Side-chain swaps in a nanobody against a four-helix bundle protein

The target, a four-helix bundle protein: MKEIIKNRTKKFASDCWKLCSKFPISREYNAYCNQLIRCSSSVGANYRAACRAKSTADFINKLKIVEEEADESMYFLELFSEITDKEKIEINRLHKEVNEILSIIVSSIKTIRSRTQKS

The starting nanobody: QLQLVESGGGLVQAGGSMRLSCAASGTSSDYLMGWHRQAPGKQRELVARILKDVTAYDDSVKGRFTISRDNTKNTVYLQMNSLKVEDTAVYYCAALDLGSSDHKSDWDYWGQGTQVTVSS

Modelled complex:
């Protein structure tokens, strides 16, 4: 599972970078592109850091960062859908992919918290 | 902290070529790197960016400017061909840290800039 998510988050980031290369460089698009590139890359980077966590509390904290970055990635993909008709299929595909990643992260946090409460 | 130092600017005739360099103080391979320019009285604007091998260019420089990187030297280049008087500006290198949890929309690190002057 961990290696699958590492690979999916890396691919998601790469695809977001490629999506952004298709939009014009302009004041309004630049800020959105910077944010999507940053948060989509941070999803995978923080997931890899979570896999190296030194404690359960550290693991949960790092997964919360992944959740925030995944949600923010979704937000900027939604903004792109609102401001352009270009690349609709790819924007929708990436939105679906990051929504699945977000659901996996949320479920992982719930599972770990359930284990901690039963101890 | 990443430090960025631009070089290669100067005076050039219109139609000429110039190559700018941006040396980073550490590994820059995991950063989004960009070249910006600021003409007198104008706001700073992005002209080119690179992440890994994915590049993007402002329409005003497409076909004339090429951004590239040499990861062994931690250096990003801007090759500027067919220069026009309107390309006259201070050129800045910038980097965006992809591993940061910071939610700001601006670039994380900036160089001090290098002047490019294109004379007719």

The site spans the target's helical residues Trp17 to Ser21, a loop bearing Ile25 and Arg27, and a helical stretch around Arg38, with Glu72 nearby. Numbering is sequential along each chain and follows no antibody scheme. All structures and binding effects here are computed, not measured.

Each round swaps nanobody residues in the template, the best design so far. Only an improved variant replaces it.

Problem 1. Arginine 49 in CDR2 hydrogen-bonds to the backbone of target Cys20, and the backbone of aspartate 102 in CDR3 bonds to target Arg38. Does swapping arginine 49 to phenylalanine and aspartate 102 to glutamate reduce affinity?

Solution. Yes, predicted affinity falls sharply. No reliable bound structure emerges, and either swap could be responsible.

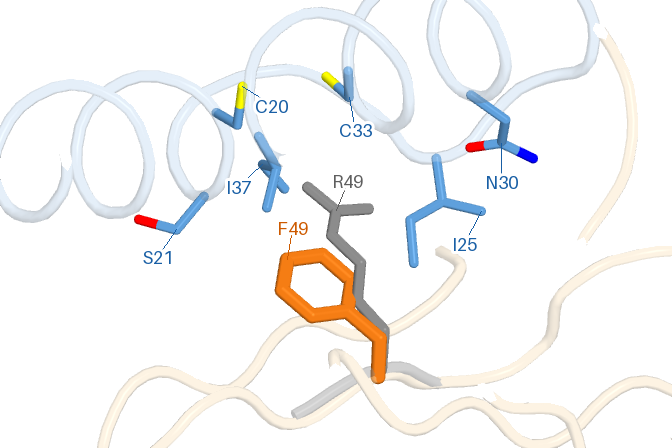
Arginine 49 to phenylalanine, overlaid on the template's pose, with the old side chain gray, the new one orange and target residues including Cys20 and Ile25 blue. The close-ups each come from a single predicted structure, whose polar contacts are dashed; the text counts only contacts that most of the models share.

Problem 2. In CDR2, arginine 49 bonds to target Cys20, and alanine 56 rests against target Ser21 and Ile25. Swap arginine 49 to glutamine and alanine 56 to glutamine: does variant or template bind more tightly?

Solution. The template, by a wide predicted margin. The variant's placement is uncertain. Glutamine may be too short at 49, too bulky at 56, or both.

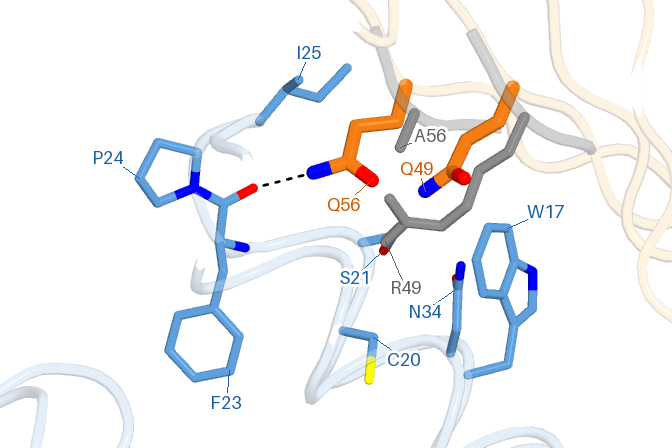
Arginine 49 and alanine 56, each to glutamine, near target Cys20, Ser21 and Ile25.

Problem 3. Does arginine 49 to leucine, alone at the contact with target Cys20, cost any binding?

Solution. Yes, much of the predicted binding is lost, and the pose is unresolved. Leucine's side chain cannot donate a hydrogen bond to a backbone carbonyl, which probably matters here.

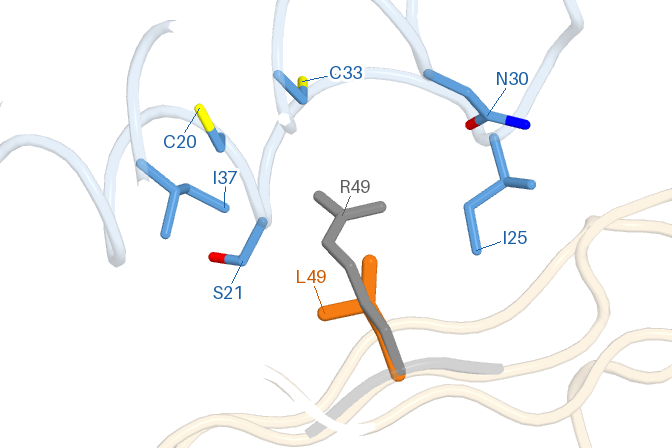
Arginine 49 to leucine, overlaid on the template's pose near target Cys20 and Ile25.

Problem 4. Lysine 52 in CDR2 lies against target Trp17. Could lysine 52 to tyrosine cost the binder some grip?

Solution. Yes, the modelled grip loosens. No dependable pose shows why, though a flexible lysine may fit beside the tryptophan more easily than a rigid ring.

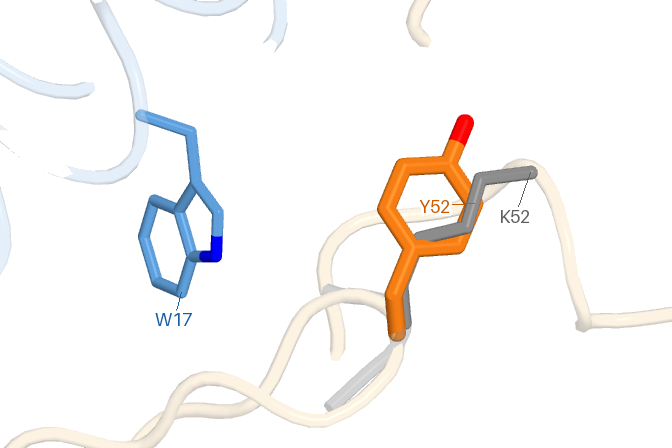
Lysine 52 to tyrosine, with target Trp17.

Problem 5. Aspartate 58 in CDR2 touches target Ile25. What is the net effect of aspartate 58 to tryptophan?

Solution. A large net loss in predicted binding, with no clear docking position. Tryptophan may be too big to sit beside this target loop.

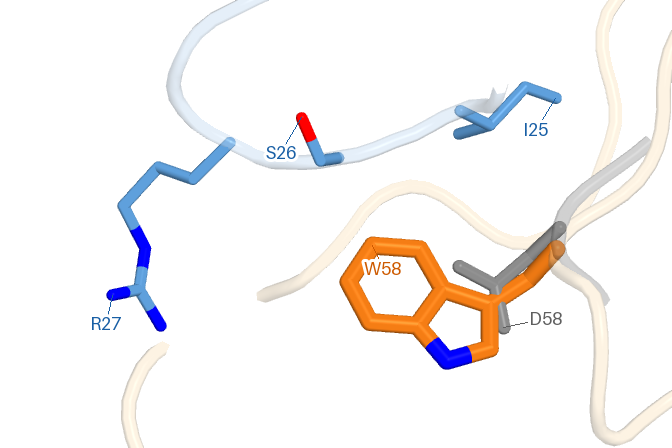
Aspartate 58 to tryptophan, with target Ile25, Ser26 and Arg27.

Problem 6. Leucine 98 in CDR3 contacts target Ile37 and Ser41, and its backbone bonds to target Ser42. Arginine 49 holds target Cys20. Report the expected outcome of arginine 49 to phenylalanine with leucine 98 to methionine.

Solution. Binding is likely much impaired, and the pose is uncertain. Losing the arginine could suffice, so methionine's own effect is unknown.

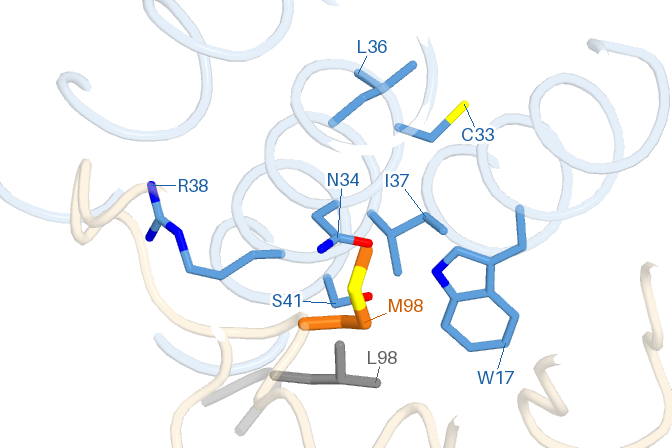
Leucine 98 to methionine, overlaid on the template's pose near target Ile37 and Ser41.

Problem 7. In CDR3, leucine 96 presses against target Asn34 and Arg38, and leucine 98 against target Ile37 and Ser41. Does swapping leucine 96 to proline and leucine 98 to isoleucine reduce affinity?

Solution. Yes, computed affinity drops steeply, leaving no trustworthy pose. Proline may distort the loop, but this round cannot separate the swaps.

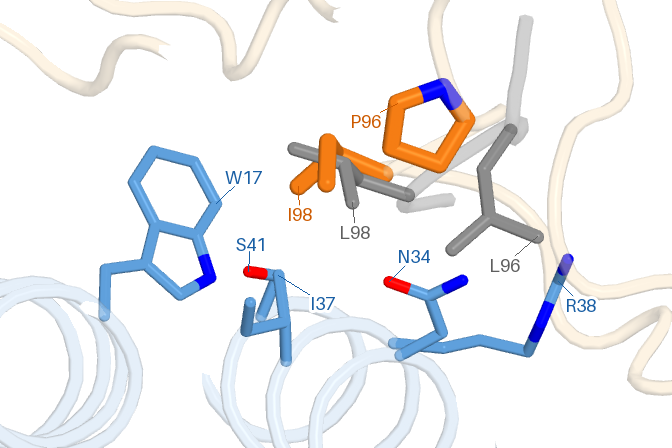
Leucine 96 to proline and leucine 98 to isoleucine, near target Asn34, Ile37, Arg38 and Ser41.

Problem 8. Swap arginine 49 to proline, again at the bond to target Cys20. Which binds more tightly, variant or template?

Solution. The template is predicted to bind far more tightly. The variant has no settled placement; proline removes the hydrogen-bonding side chain and may also strain the backbone.

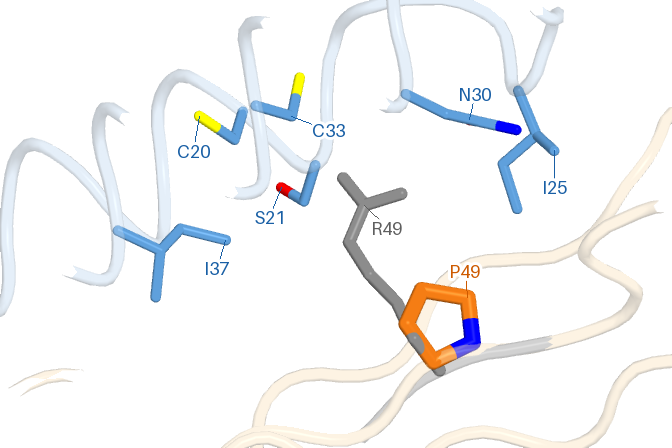
Arginine 49 to proline, overlaid on the template's pose near target Cys20 and Ile25.

Problem 9. Leucine 98 meets target Ile37, Ser41 and Ser42. Does leucine 98 to isoleucine alone cost any binding?

Solution. No, it gains predicted binding and becomes the template. Ile98 keeps the contact with target Ser41 and the backbone bond to Ser42 but loses Ile37, so contacts do not explain the gain. The result points to proline as the likely trouble in round 7.

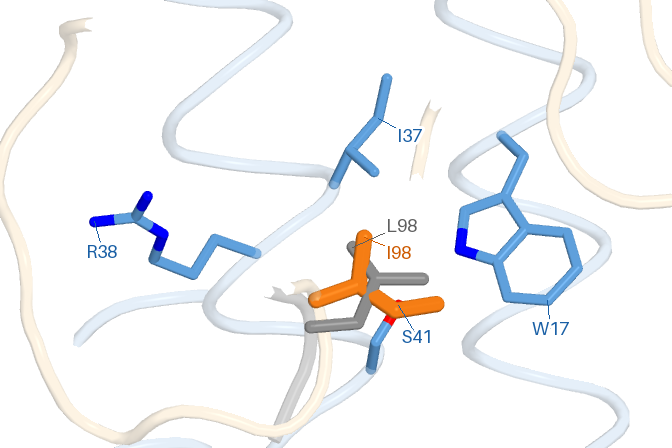
Leucine 98 to isoleucine, with target Trp17, Ile37, Arg38 and Ser41.

Problem 10. Lysine 52 still rests on target Trp17. Could lysine 52 to tyrosine cost this new template some grip?

Solution. Yes, the predicted grip loosens greatly. Tyr52 touches target Trp17, but binder Leu32 loses target Ile37 and binder Ala56 loses target Ile25. The ring may nudge the nanobody out of position.

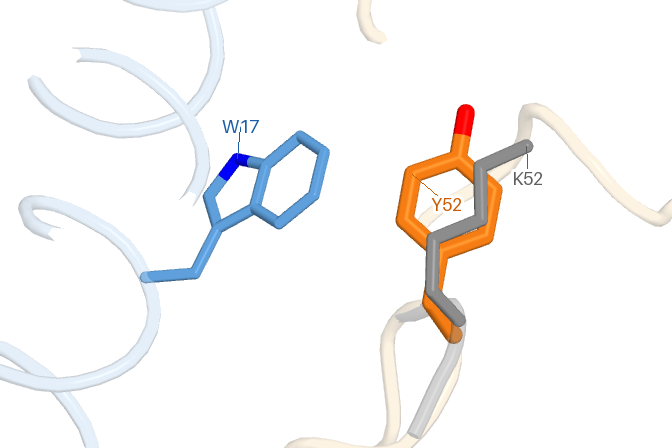
Lysine 52 to tyrosine, beside target Trp17.

Problem 11. Glycine 99 in CDR3 only grazes target Ser42 and Ala45. What is the net effect of glycine 99 to tyrosine?

Solution. A net gain in predicted binding, and the swap is kept. Tyr99 lies against target Ser41 and Ala45, probably covering surface that these small residues leave open. Binder Ile98 regains target Ile37 but loses its backbone bond to Ser42, while binder Leu32 and Ala56 lose their packing against target Ile37 and Ile25, respectively. Those last two losses also occur in round 10, so they alone seem unlikely to explain that result.

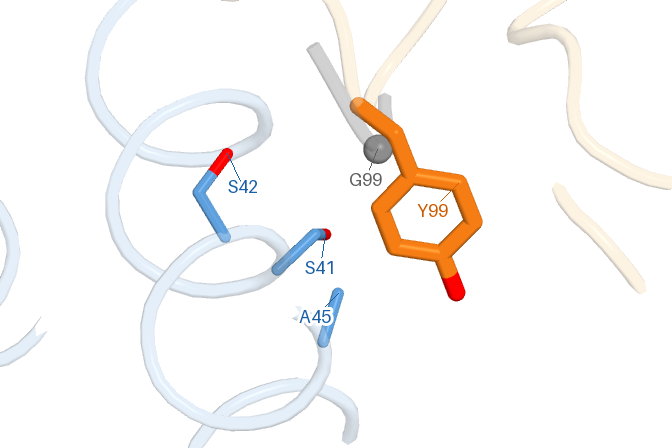
Glycine 99 to tyrosine, with target Ser41, Ser42 and Ala45.

Problem 12. Leucine 96 sits against target Asn34 and Arg38. Report the expected outcome of leucine 96 to alanine.

Solution. Binding is likely much impaired. Ala96 scarcely reaches target Arg38, and among other shifts, binder Lys104 loses its backbone bond to that arginine. Leucine's bulk seems to support both the contact and the surrounding loop.

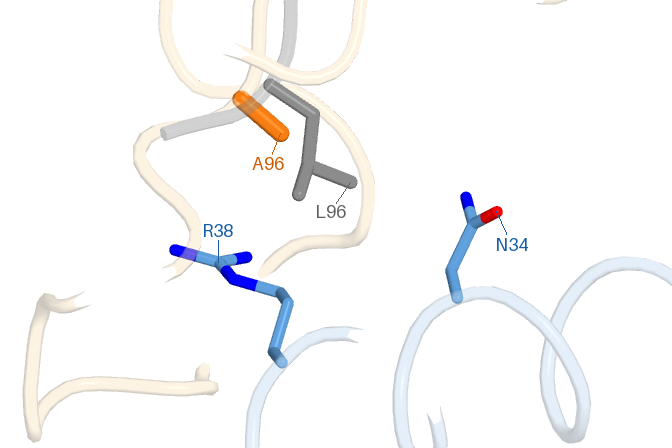
Leucine 96 to alanine, with target Asn34 and Arg38.

Problem 13. Threonine 55 in CDR2 brushes target Ser21, and the backbone of aspartate 97 in CDR3 bonds to target Arg38. Does swapping threonine 55 to valine and aspartate 97 to proline reduce affinity?

Solution. Yes, predicted affinity falls a long way, with no reliable pose. Proline may bend CDR3 away from target Arg38, though valine could contribute.

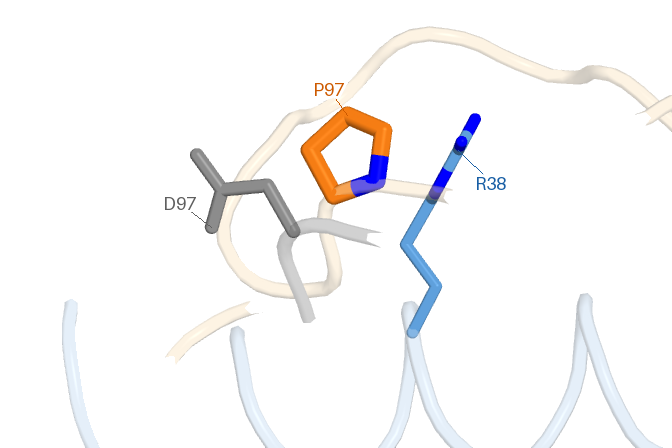
Aspartate 97 to proline, with target Arg38.

Problem 14. Leucine 32 in CDR1 lightly touches target Asn34 and Ile37. Swap leucine 32 to tyrosine: which binds more tightly, variant or template?

Solution. The template, by a large computed margin. Tyr32 makes fuller contact with both target residues, so the contacts leave the loss unexplained.

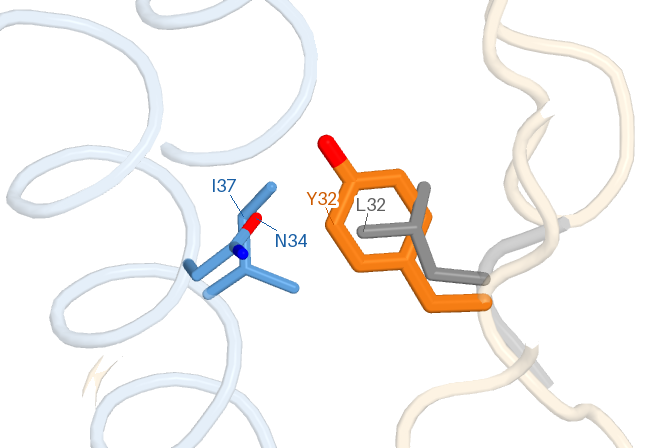
Leucine 32 to tyrosine, with target Asn34 and Ile37.

Problem 15. Tryptophan 107 in CDR3 makes only glancing contact with target Asn34. Does tryptophan 107 to histidine cost any binding?

Solution. Yes, predicted binding suffers heavily, and the pose becomes uncertain. The large ring may brace CDR3 from within the nanobody.

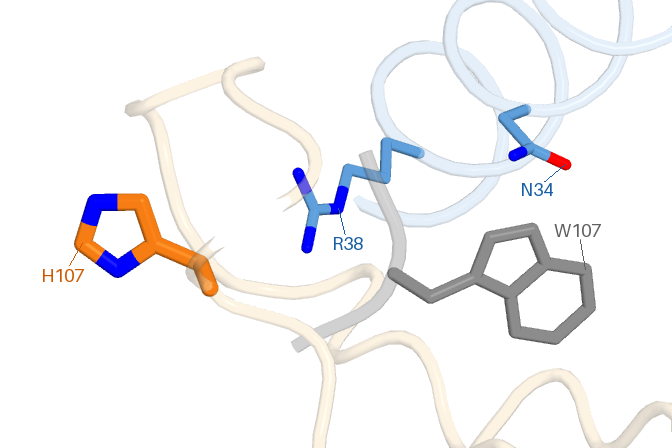
Tryptophan 107 to histidine, overlaid on the template's pose near target Asn34 and Arg38.

Problem 16. Aspartate 108 in CDR3 forms a salt bridge with target Arg38. Could aspartate 108 to tyrosine cost some grip?

Solution. Yes, the modelled grip is far looser, with no convincing bound arrangement. Neutral tyrosine cannot replace the charge pairing, a likely cause.

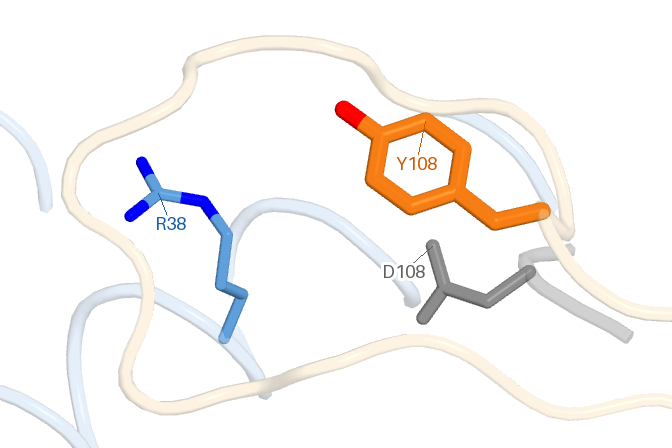
Aspartate 108 to tyrosine, with target Arg38.

Problem 17. Leucine 51 in CDR2 leans on target Trp17. What is the net effect of leucine 51 to tyrosine?

Solution. A large net loss in predicted binding. Tyr51 reaches target Trp17 and Ile37, but binder Ile98, Tyr99 and Lys104 lose contacts with target Ile37, Ser41 and Arg38, respectively. The bigger ring may displace CDR3.

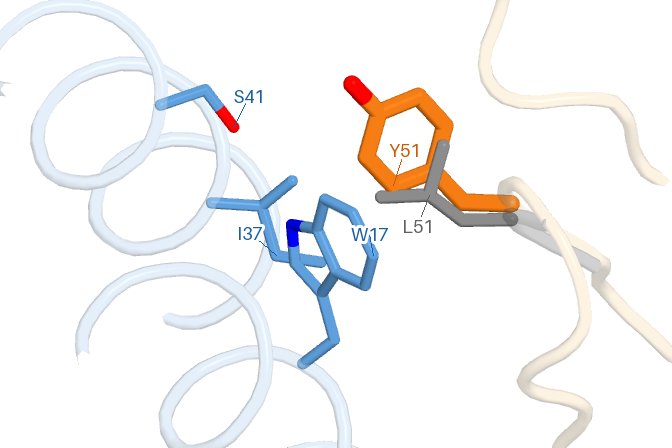
Leucine 51 to tyrosine, with target Trp17, Ile37 and Ser41.

Problem 18. In CDR3, the backbones of lysine 104 and serine 105 bond to target Arg38 and Asn34, respectively, and the serine also touches target Ala31 and Gln35. Report the expected outcome of lysine 104 to serine with serine 105 to glycine.

Solution. Binding is likely improved, and both swaps enter the template. Both backbone bonds persist, although Gly105 gives up the serine's packing. Removing a positive charge near target Arg38 may help, as may glycine's freedom to turn, but neither swap is tested alone.

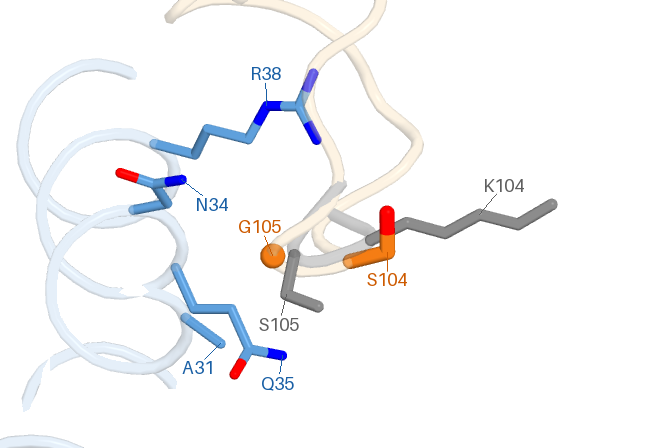
Lysine 104 to serine and serine 105 to glycine, with target Ala31, Asn34, Gln35 and Arg38.

Problem 19. Serine 29 in CDR1 has no lasting contact with the target. Does serine 29 to aspartate reduce affinity?

Solution. No, predicted affinity stays about the same, and the template is unchanged. Binder His103 stops packing against target Arg38, but Asp29 itself stays clear of the target, which probably explains the tolerance.

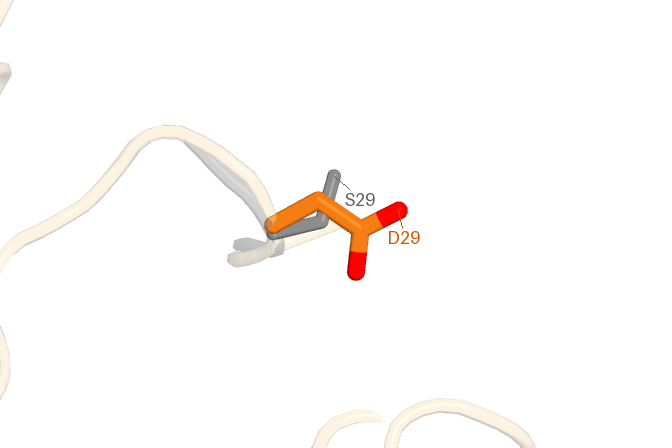
Serine 29 to aspartate, with no target residue near enough to draw.

The best design comes from round 18 and is predicted to bind far better than the start. It carries leucine 98 to isoleucine, glycine 99 to tyrosine, lysine 104 to serine and serine 105 to glycine.

Its sequence: QLQLVESGGGLVQAGGSMRLSCAASGTSSDYLMGWHRQAPGKQRELVARILKDVTAYDDSVKGRFTISRDNTKNTVYLQMNSLKVEDTAVYYCAALDIYSSDHSGDWDYWGQGTQVTVSS

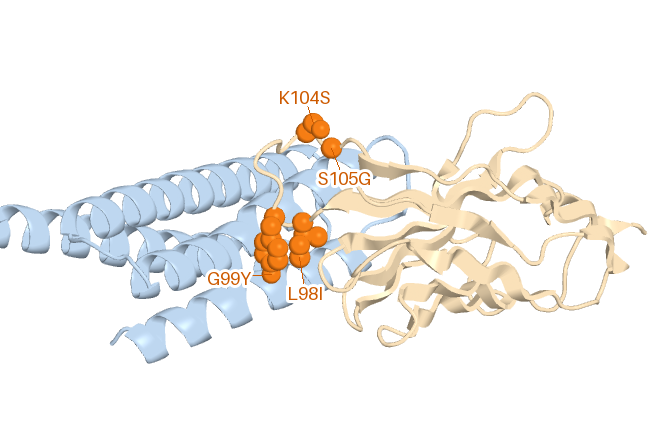
The final complex, with the target pale blue, the nanobody pale orange and side chains that differ from the start as orange spheres.

The predictions favor a binder whose CDR3 surrounds target Arg38, with a salt-bridging aspartate at 108, a leucine's bulk at 96 and backbone hydrogen bonds from 97, 102 and 104. They prefer isoleucine at 98 and tyrosine at 99 along target Ile37, Ser41 and Ala45, and the small serine and glycine pair at 104 and 105. Binder His103 bonds to target Glu69 and Glu72, and framework Gln43, Arg44 and Leu46 meet the target's loop, though these positions go untested.

In CDR2, the predictions favor arginine at 49 for the backbone of target Cys20, with leucine at 51 and lysine at 52 against target Trp17. They disfavor tyrosine at binder positions 32, 51, 52 and 108, tryptophan at 58, histidine at 107, and the variants with proline at 49, 96 or 97. Among the swaps tried, a new aromatic ring helps only where it replaces a glycine facing small target residues.